# Substitutions in an antibody Fv against ribosomal protein L25

The target is ribosomal protein L25 (general stress protein Ctc) from Armatimonas.

Target sequence: MENQPIPATLRAKHTHGALTRMRQSGQTAVSLSGKGMVPISLYIATADLESALLGKFGEEVQMTIGYDGTDYLTKLAQVDRHPISREIMTVSLQKLD

Starting Fv, numbered sequentially along each chain: VH: EVQLVQSGAEVKKPGSSVKVSCKASGGIFNYYMISWVRQAPGQGLEWMGVIVLIDGTTNYAQKFQGRVTITADESTSTAYMELSSLRSEDTAVYYCARASIINFKLAYWGQGTLVTVSS VL: NFMLTQPHSVSESPGKTVTISCTRSSGSIDDLRVQWYQQRPGSAPTTVIYENKKRPSGVPDRFSGSIDSSSNSASLTISGLKTEDEADYYCQSLESNEHIYVFGGGTKLTVL

Predicted starting complex, target first:
Amino acid sequence: MENQPIPATLRAKHTHGALTRMRQSGQTAVSLSGKGMVPISLYIATADLESALLGKFGEEVQMTIGYDGTDYLTKLAQVDRHPISREIMTVSLQKLD
Amino acid sequence: EVQLVQSGAEVKKPGSSVKVSCKASGGIFNYYMISWVRQAPGQGLEWMGVIVLIDGTTNYAQKFQGRVTITADESTSTAYMELSSLRSEDTAVYYCARASIINFKLAYWGQGTLVTVSS
Amino acid sequence: NFMLTQPHSVSESPGKTVTISCTRSSGSIDDLRVQWYQQRPGSAPTTVIYENKKRPSGVPDRFSGSIDSSSNSASLTISGLKTEDEADYYCQSLESNEHIYVFGGGTKLTVL
Repeated sequence: MENQPIPATLRAKHTHGALTRMRQSGQTAVSLSGKGMVPISLYIATADLESALLGKFGEEVQMTIGYDGTDYLTKLAQVDRHPISREIMTVSLQKLD
Repeated sequence: EVQLVQSGAEVKKPGSSVKVSCKASGGIFNYYMISWVRQAPGQGLEWMGVIVLIDGTTNYAQKFQGRVTITADESTSTAYMELSSLRSEDTAVYYCARASIINFKLAYWGQGTLVTVSS
Repeated sequence: NFMLTQPHSVSESPGKTVTISCTRSSGSIDDLRVQWYQQRPGSAPTTVIYENKKRPSGVPDRFSGSIDSSSNSASLTISGLKTEDEADYYCQSLESNEHIYVFGGGTKLTVL
């Protein structure tokens, strides 16, 4: 199924240790922002993020995320990668709709 | 189905406190925030405060700072609002309302709890 | 901090169209997401519009929301008025990046 929404789950604000444990379990910390909203902390499967970013050099990357039964169109605002391992550390998304 | 069921009406004396409960069913409790809004007879809606359920963060309207405490208990899926130092002007219907953190719709309101403050 | 100002009352005949305004006192309405609630006498409020113009399931499409940057206001428009639309209507938004709610003062709609 092409273009299926990427599932996201809500996260509490966290310590550095929690972020590492979640990445080791395949979940990447994501921040969602948008006009008129308070920034929201999410987890998204690392594999889904890597897949969405594959081959997207210099391009605007959009992704649809699914949260609590509703889909949200977002664009990639920032990706932070580990300087040596190139593993995704955090992602910032901006809600478009 | 989402339901917010509030505790029953209360009659209170000036200077006392009231604690109203709001049991939320349906959905994942921590995915939302719960606002408390009151309405005095013949008056408009007056926001009192909110709790963000995932981390317990609260924000209160300045008018109620120091008199209101909003809490939640995830194990019972219940939010609480406590208002202290009651006065006759606090006579109102008190509503809880659940909102999505992302899109802010207060799609589900409790039935309201009448609190009457009289000597 | 800002306020949302609504007219105290509006009236219109059945079958006609009414618009209720919600004007932001300072800062731009374009920075807000505006919700609208309906409250019939003796009942809890219900959401009729969220995020400026979206309708919850079950709300008829004769209810619509809009934003007007030039007047710095949001509007709720109800077309094809019915007597059951007689109610109080409130706009609401959040203060800048905070979970601090701002409600308008409310508008009593009379359907004559």

All structures and binding effects described here are computed, not measured.

## Heavy-chain N30→R + I102→W

Heavy-chain N30 only grazes target L10, while I102, in CDR-H3, sits against target I40, Y67, Y72 and K95. The variant ranks far worse, so the starting Fv remains the working design. No reliable pose emerges. Tryptophan may be too bulky for this site, though the arginine could also be responsible.

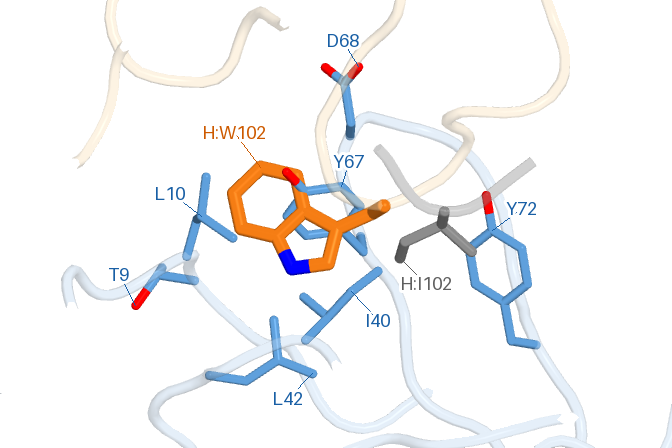
Heavy-chain I102→W overlaid on the earlier pose, with the old side chain gray, the new one orange, and target residues including I40, Y67 and Y72 blue. These views use one predicted model apiece and draw its polar contacts as dashes; the text counts only contacts that most of the models share.

## Heavy-chain F104→Y

F104, in CDR-H3, rests on target M37. Tyrosine is predicted to strengthen binding and is carried forward. The ring stays on M37 and adds a hydrogen bond to the target's V38 backbone, while heavy-chain N103 gains one to target Y72. The likely benefit is a polar anchor at no cost in packing.

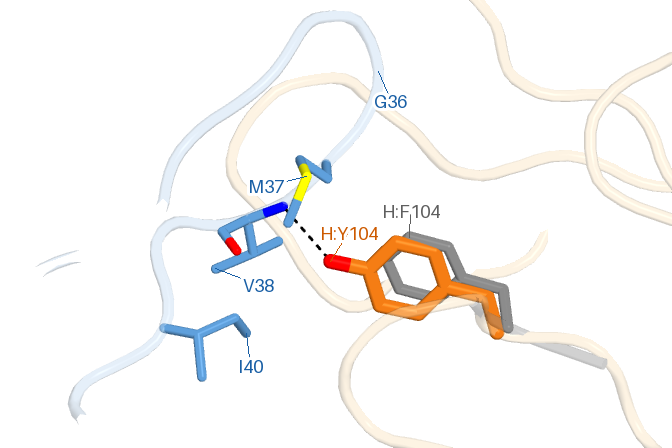
Heavy-chain F104→Y beside target M37 and V38.

## Heavy-chain I101→L + I102→M

In the working design, I101 touches target L10, I40 and Y67, and I102 touches target L32, I40, Y67, Y72 and K95. The calculation favors the pair, and both are kept.

L101 lets go of Y67 and M102 of K95, leaving their other contacts intact. Heavy-chain Y31 trades its hydrogen bond with target Y67 for one to the L10 backbone, and heavy-chain N103 loses its bond to target Y72. The new shapes may fit this hydrophobic patch more comfortably, but the contacts alone do not explain the gain.

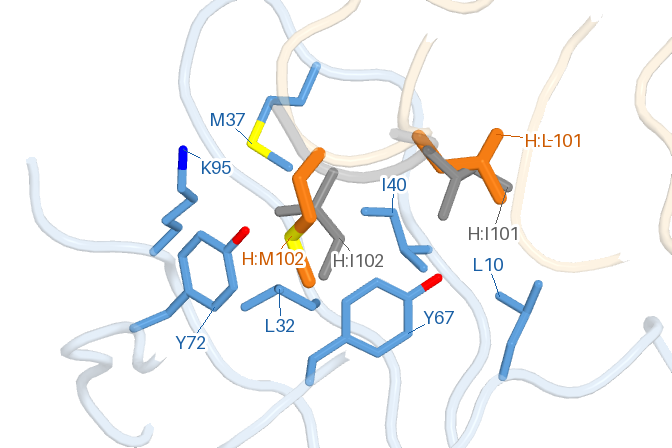
Heavy-chain I101→L + I102→M among target L10, L32, I40, Y67 and Y72.

## Heavy-chain I54→M + light-chain R33→D

Heavy-chain I54, in CDR-H2, lies on target L10 and A12. Light-chain R33, in CDR-L1, hydrogen-bonds to the target's K35 backbone, leans on G36 and forms a salt bridge with D97. This variant is expected to be a much weaker binder and is dropped.

M54 adds contact with target R11, but D33 merely brushes K35. Putting a negative charge where arginine paired with D97 is a plausible cause, although the methionine may contribute.

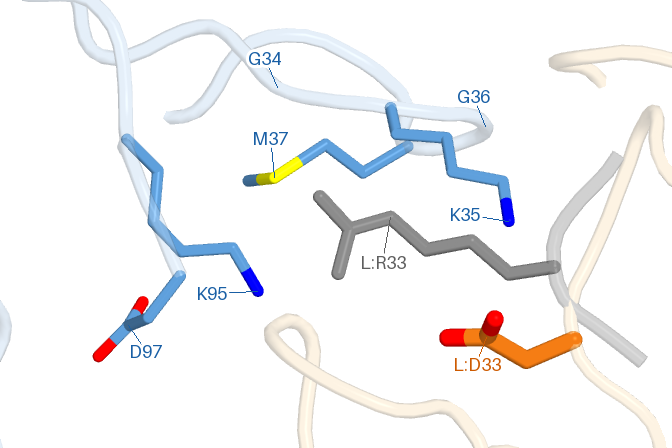
Light-chain R33→D near target K35, G36 and D97.

## Heavy-chain Y31→N + light-chain E98→P

Heavy-chain Y31, in CDR-H1, packs against target L10, Y67 and D68 and bonds to the L10 backbone. Light-chain E98, in CDR-L3, hardly reaches target V38. The pair ranks worse and is set aside. N31 offers only a backbone hydrogen bond to Y67, and P98 makes no lasting contact. Losing the aromatic ring probably matters, though proline could also distort its loop.

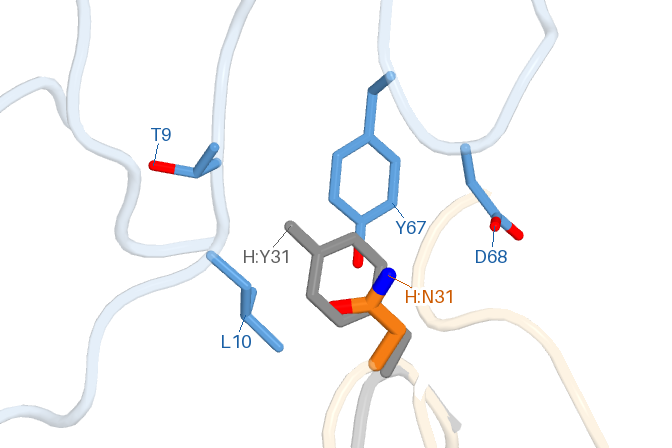
Heavy-chain Y31→N with target L10, Y67 and D68.

## Heavy-chain M102→I

M102 lies against target L32, I40, Y67 and Y72. Returning to isoleucine is predicted to weaken binding, so methionine stays. I102 regains target K95, and several hydrogen bonds appear elsewhere, so the contacts do not account for the loss. With these neighbors, a flexible, unbranched side chain may settle more easily.

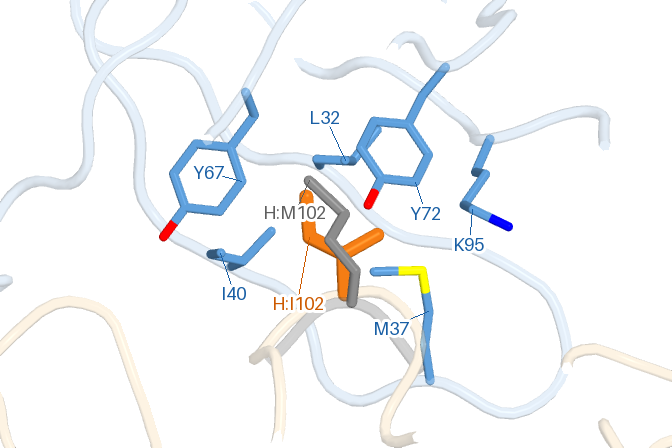
Heavy-chain M102→I among target L32, I40, Y67, Y72 and K95.

## Heavy-chain M102→E + light-chain L94→I

Heavy-chain M102 occupies the hydrophobic patch, whereas light-chain L94 has no persistent target contact. The calculation strongly disfavors this variant, and it is discarded. It cannot be placed with confidence, but the cost of burying a carboxylate among nonpolar and aromatic side chains is the likeliest explanation.

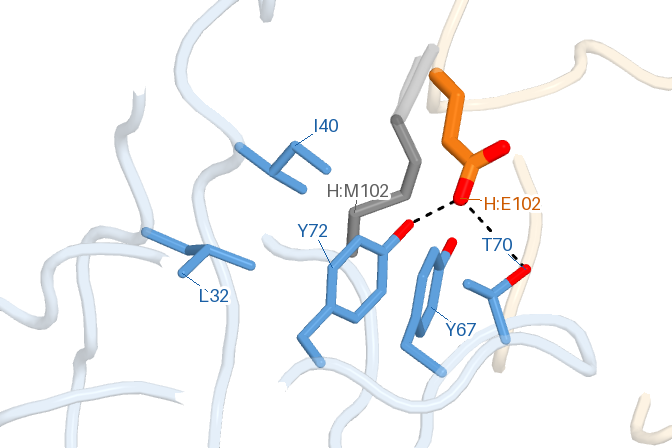
Heavy-chain M102→E with target L32, I40, Y67 and Y72.

## Light-chain H99→F

H99, in CDR-L3, leans on target V38. Phenylalanine is predicted to impair binding, and histidine is retained. F99 still touches V38, while light-chain R33 loses its packing against target G36. The cost may therefore be indirect, through a shift in the neighboring loop.

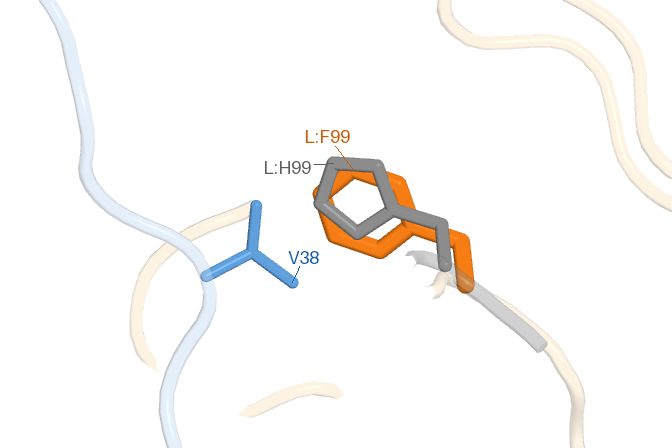
Light-chain H99→F beside target V38.

## Heavy-chain Y31→N + I54→L

Y31 covers target L10, Y67 and D68, and I54 meets target L10 and A12. The variant ranks worse and is not kept. L54 additionally reaches target R11, but N31 contacts only Y67. The extra reach apparently fails to replace what tyrosine supplies.

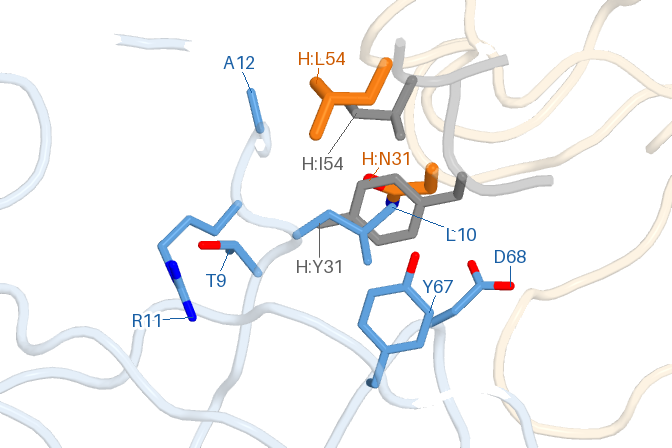
Heavy-chain Y31→N + I54→L with target L10, R11, A12 and Y67.

## Light-chain E51→W

E51, in CDR-L2, forms a salt bridge with target K95, close to target D97. Tryptophan is predicted to weaken binding sharply, so glutamate stays. The resulting pose is uncertain. This position clearly matters to the calculation, presumably through the lost charge pair, the added bulk or both.

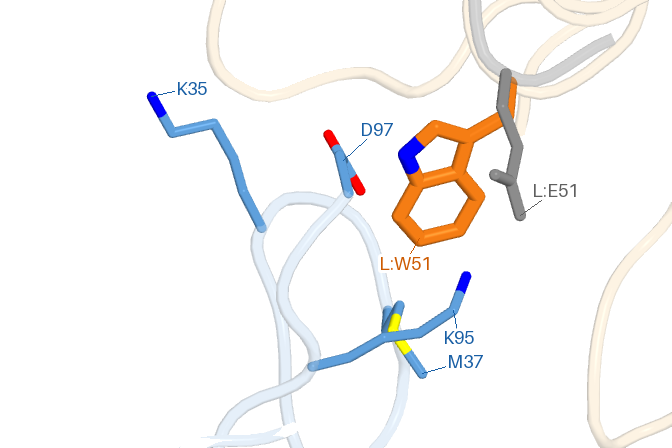
Light-chain E51→W overlaid on the earlier pose, near target K95 and D97.

## Heavy-chain Y31→L + M102→W

Y31 contacts target L10, Y67 and D68, and M102 contacts target L32, I40, Y67 and Y72. The combination ranks far worse and is dropped. As with the earlier W102 variant, no dependable pose results. That suggests a size limit, although tryptophan is accompanied by another substitution both times.

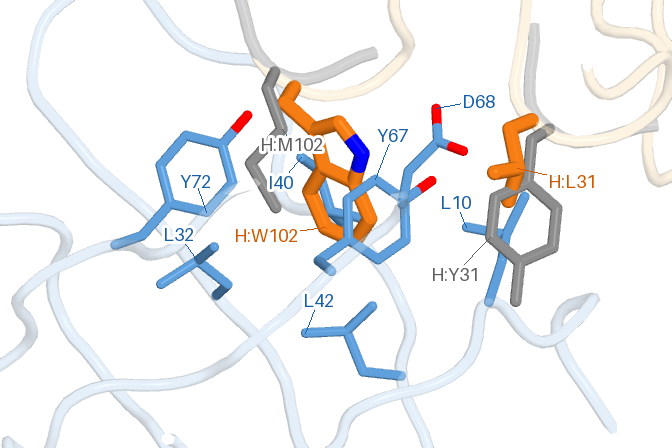
Heavy-chain Y31→L + M102→W overlaid on the earlier pose, with target L10, I40, Y67 and Y72.

## Heavy-chain M102→I + N103→E

M102 sits in the hydrophobic patch, while its neighbor N103 has no stable hold on the target. Together the substitutions are predicted to improve binding, and both enter the working design.

I102 again adds target K95 to its contacts, and E103 both packs against target Y72 and hydrogen-bonds to it. Because M102→I alone ranks worse in the same background, the gain points to glutamate, by itself or in concert with isoleucine. Its longer side chain may be better placed to accept a bond from the tyrosine hydroxyl.

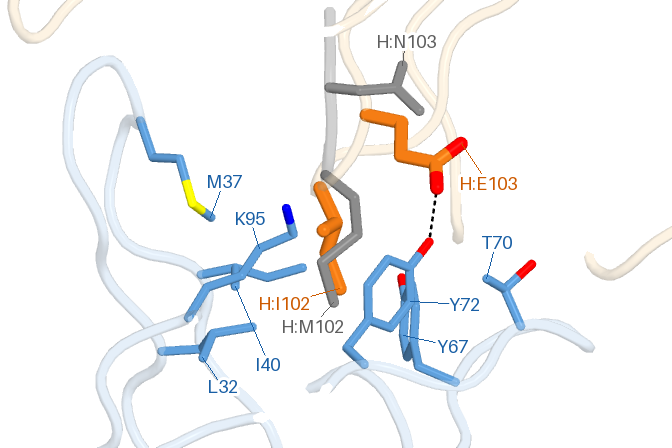
Heavy-chain M102→I + N103→E with target I40, Y67, Y72 and K95.

## Heavy-chain Y31→N + light-chain R33→Y

Heavy-chain Y31 still covers target L10, Y67 and D68, and light-chain R33 now engages target K35, G36, M37 and D97. The variant is disfavored by the calculation and left behind. N31 makes only a backbone bond to Y67, while Y33 rests on K35 and hydrogen-bonds to D97. Every N31 variant has ranked worse, making that substitution the stronger suspect.

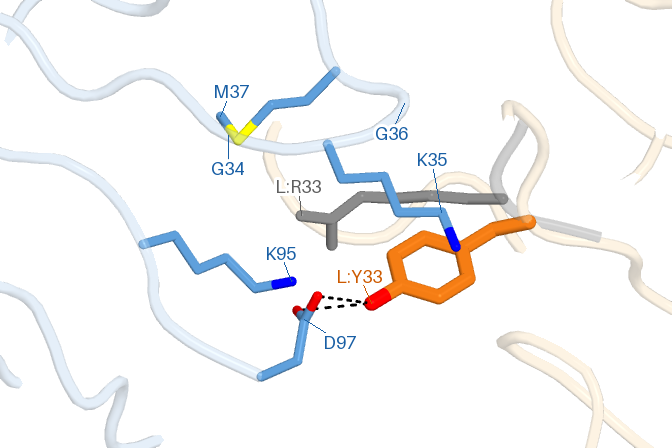
Light-chain R33→Y near target K35, G36, M37 and D97.

## Light-chain R33→Y + E98→K

R33 bonds to the target's K35 backbone and pairs with D97, while E98 skims target V38. Predicted binding is essentially unchanged, and the working design stands. Y33 packs against K35 and bonds to the D97 backbone, and K98 remains peripheral. The salt bridge looks replaceable, unless the two substitutions offset each other.

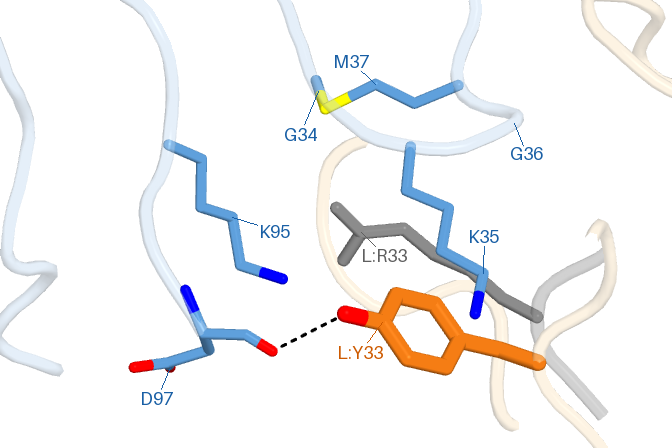
Light-chain R33→Y with target K35, K95 and D97.

## Light-chain R33→N

R33 spans target K35, G36, M37 and D97, but also lies near the positive charge of target K95. Asparagine ranks about the same, and arginine stays. N33 keeps just the hydrogen bond to the K35 backbone. That may be enough, or relief from repulsion by K95 may balance the lost contacts.

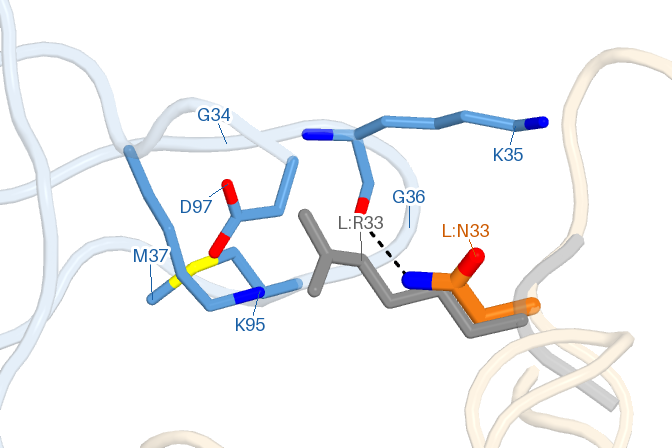
Light-chain R33→N with target K35, K95 and D97.

## Heavy-chain Y31→G + I54→V

Both original residues touch target L10, with Y31 also on Y67 and D68, and I54 on A12. The variant is expected to be a far weaker binder and is dropped. V54 preserves its partners, but G31 has only a backbone bond to Y67. Removing the ring, and perhaps loosening the loop, probably explains most of the loss.

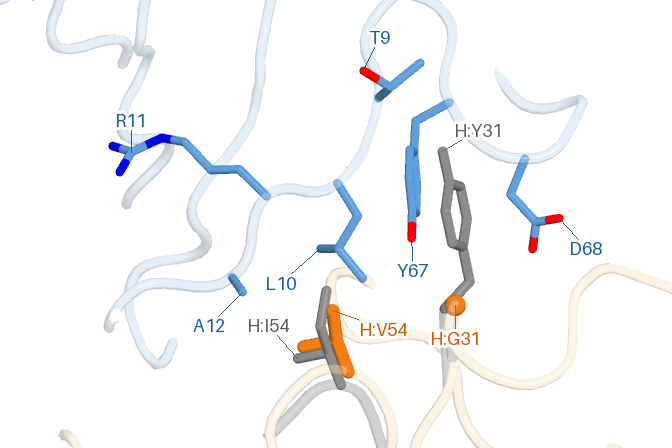
Heavy-chain Y31→G + I54→V with target L10, A12, Y67 and D68.

## Heavy-chain Y31→V + light-chain K54→E

Heavy-chain Y31 bridges target L10, Y67 and D68, and light-chain K54, in CDR-L2, sits near the like-charged target K95. The pair ranks far worse, leaving the working design unchanged. V31 touches L10 and bonds through its backbone to Y67, while E54 finds no steady partner. Valine seems too small to replace tyrosine, and the charge reversal, which yields no salt bridge, may carry its own cost.

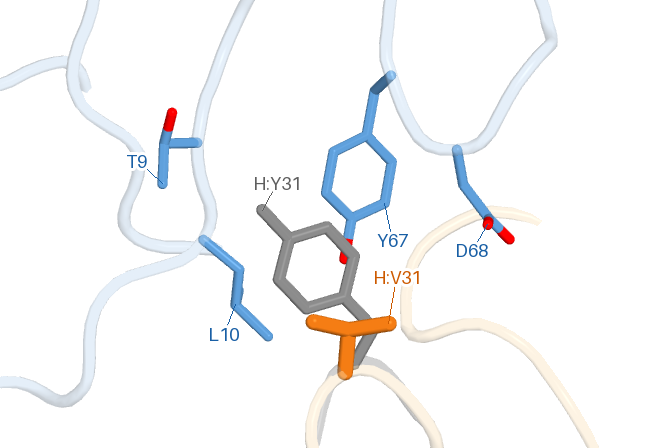
Heavy-chain Y31→V with target L10, Y67 and D68.

## The final design

The best design carries heavy-chain I101→L + N103→E + F104→Y, with position 102 back at isoleucine. It ranks far better than the start, and its interface is predicted with confidence.

Final sequence: VH: EVQLVQSGAEVKKPGSSVKVSCKASGGIFNYYMISWVRQAPGQGLEWMGVIVLIDGTTNYAQKFQGRVTITADESTSTAYMELSSLRSEDTAVYYCARASLIEYKLAYWGQGTLVTVSS VL: NFMLTQPHSVSESPGKTVTISCTRSSGSIDDLRVQWYQQRPGSAPTTVIYENKKRPSGVPDRFSGSIDSSSNSASLTISGLKTEDEADYYCQSLESNEHIYVFGGGTKLTVL

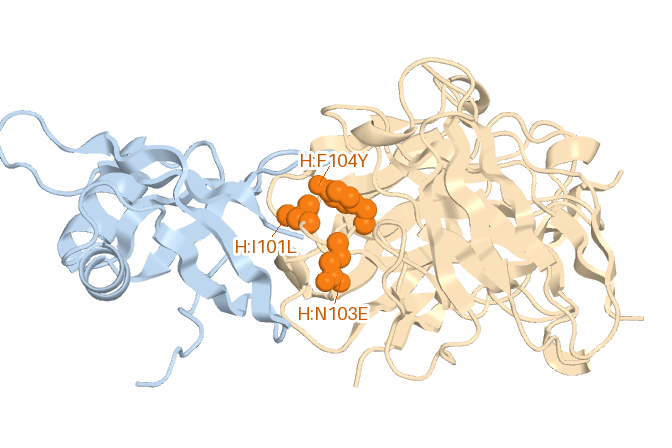
The final complex, with the target pale blue, the binder pale orange, and heavy-chain L101, E103 and Y104 as orange spheres.

## What the predictions favor

The predictions favor medium-sized hydrophobic side chains at heavy-chain 101 and 102, covering target L10, L32, I40, Y67 and Y72. Beside them, they prefer residues that both pack and hydrogen-bond: heavy-chain E103 at target Y72, and heavy-chain Y104 at target M37 and V38. Heavy-chain Y31 appears to play a similar role, since every variant lacking it ranks lower, though none changes it alone.

On the light chain, the calculation supports keeping E51 opposite target K95 and H99 against target V38. Light-chain 33 is more forgiving, accepting asparagine and apparently tyrosine.

Avoid tryptophan at light-chain 51 and phenylalanine at light-chain 99. With less certainty, because the evidence comes from paired substitutions, the predictions also argue against tryptophan or glutamate at heavy-chain 102, smaller residues at heavy-chain 31, and aspartate at light-chain 33.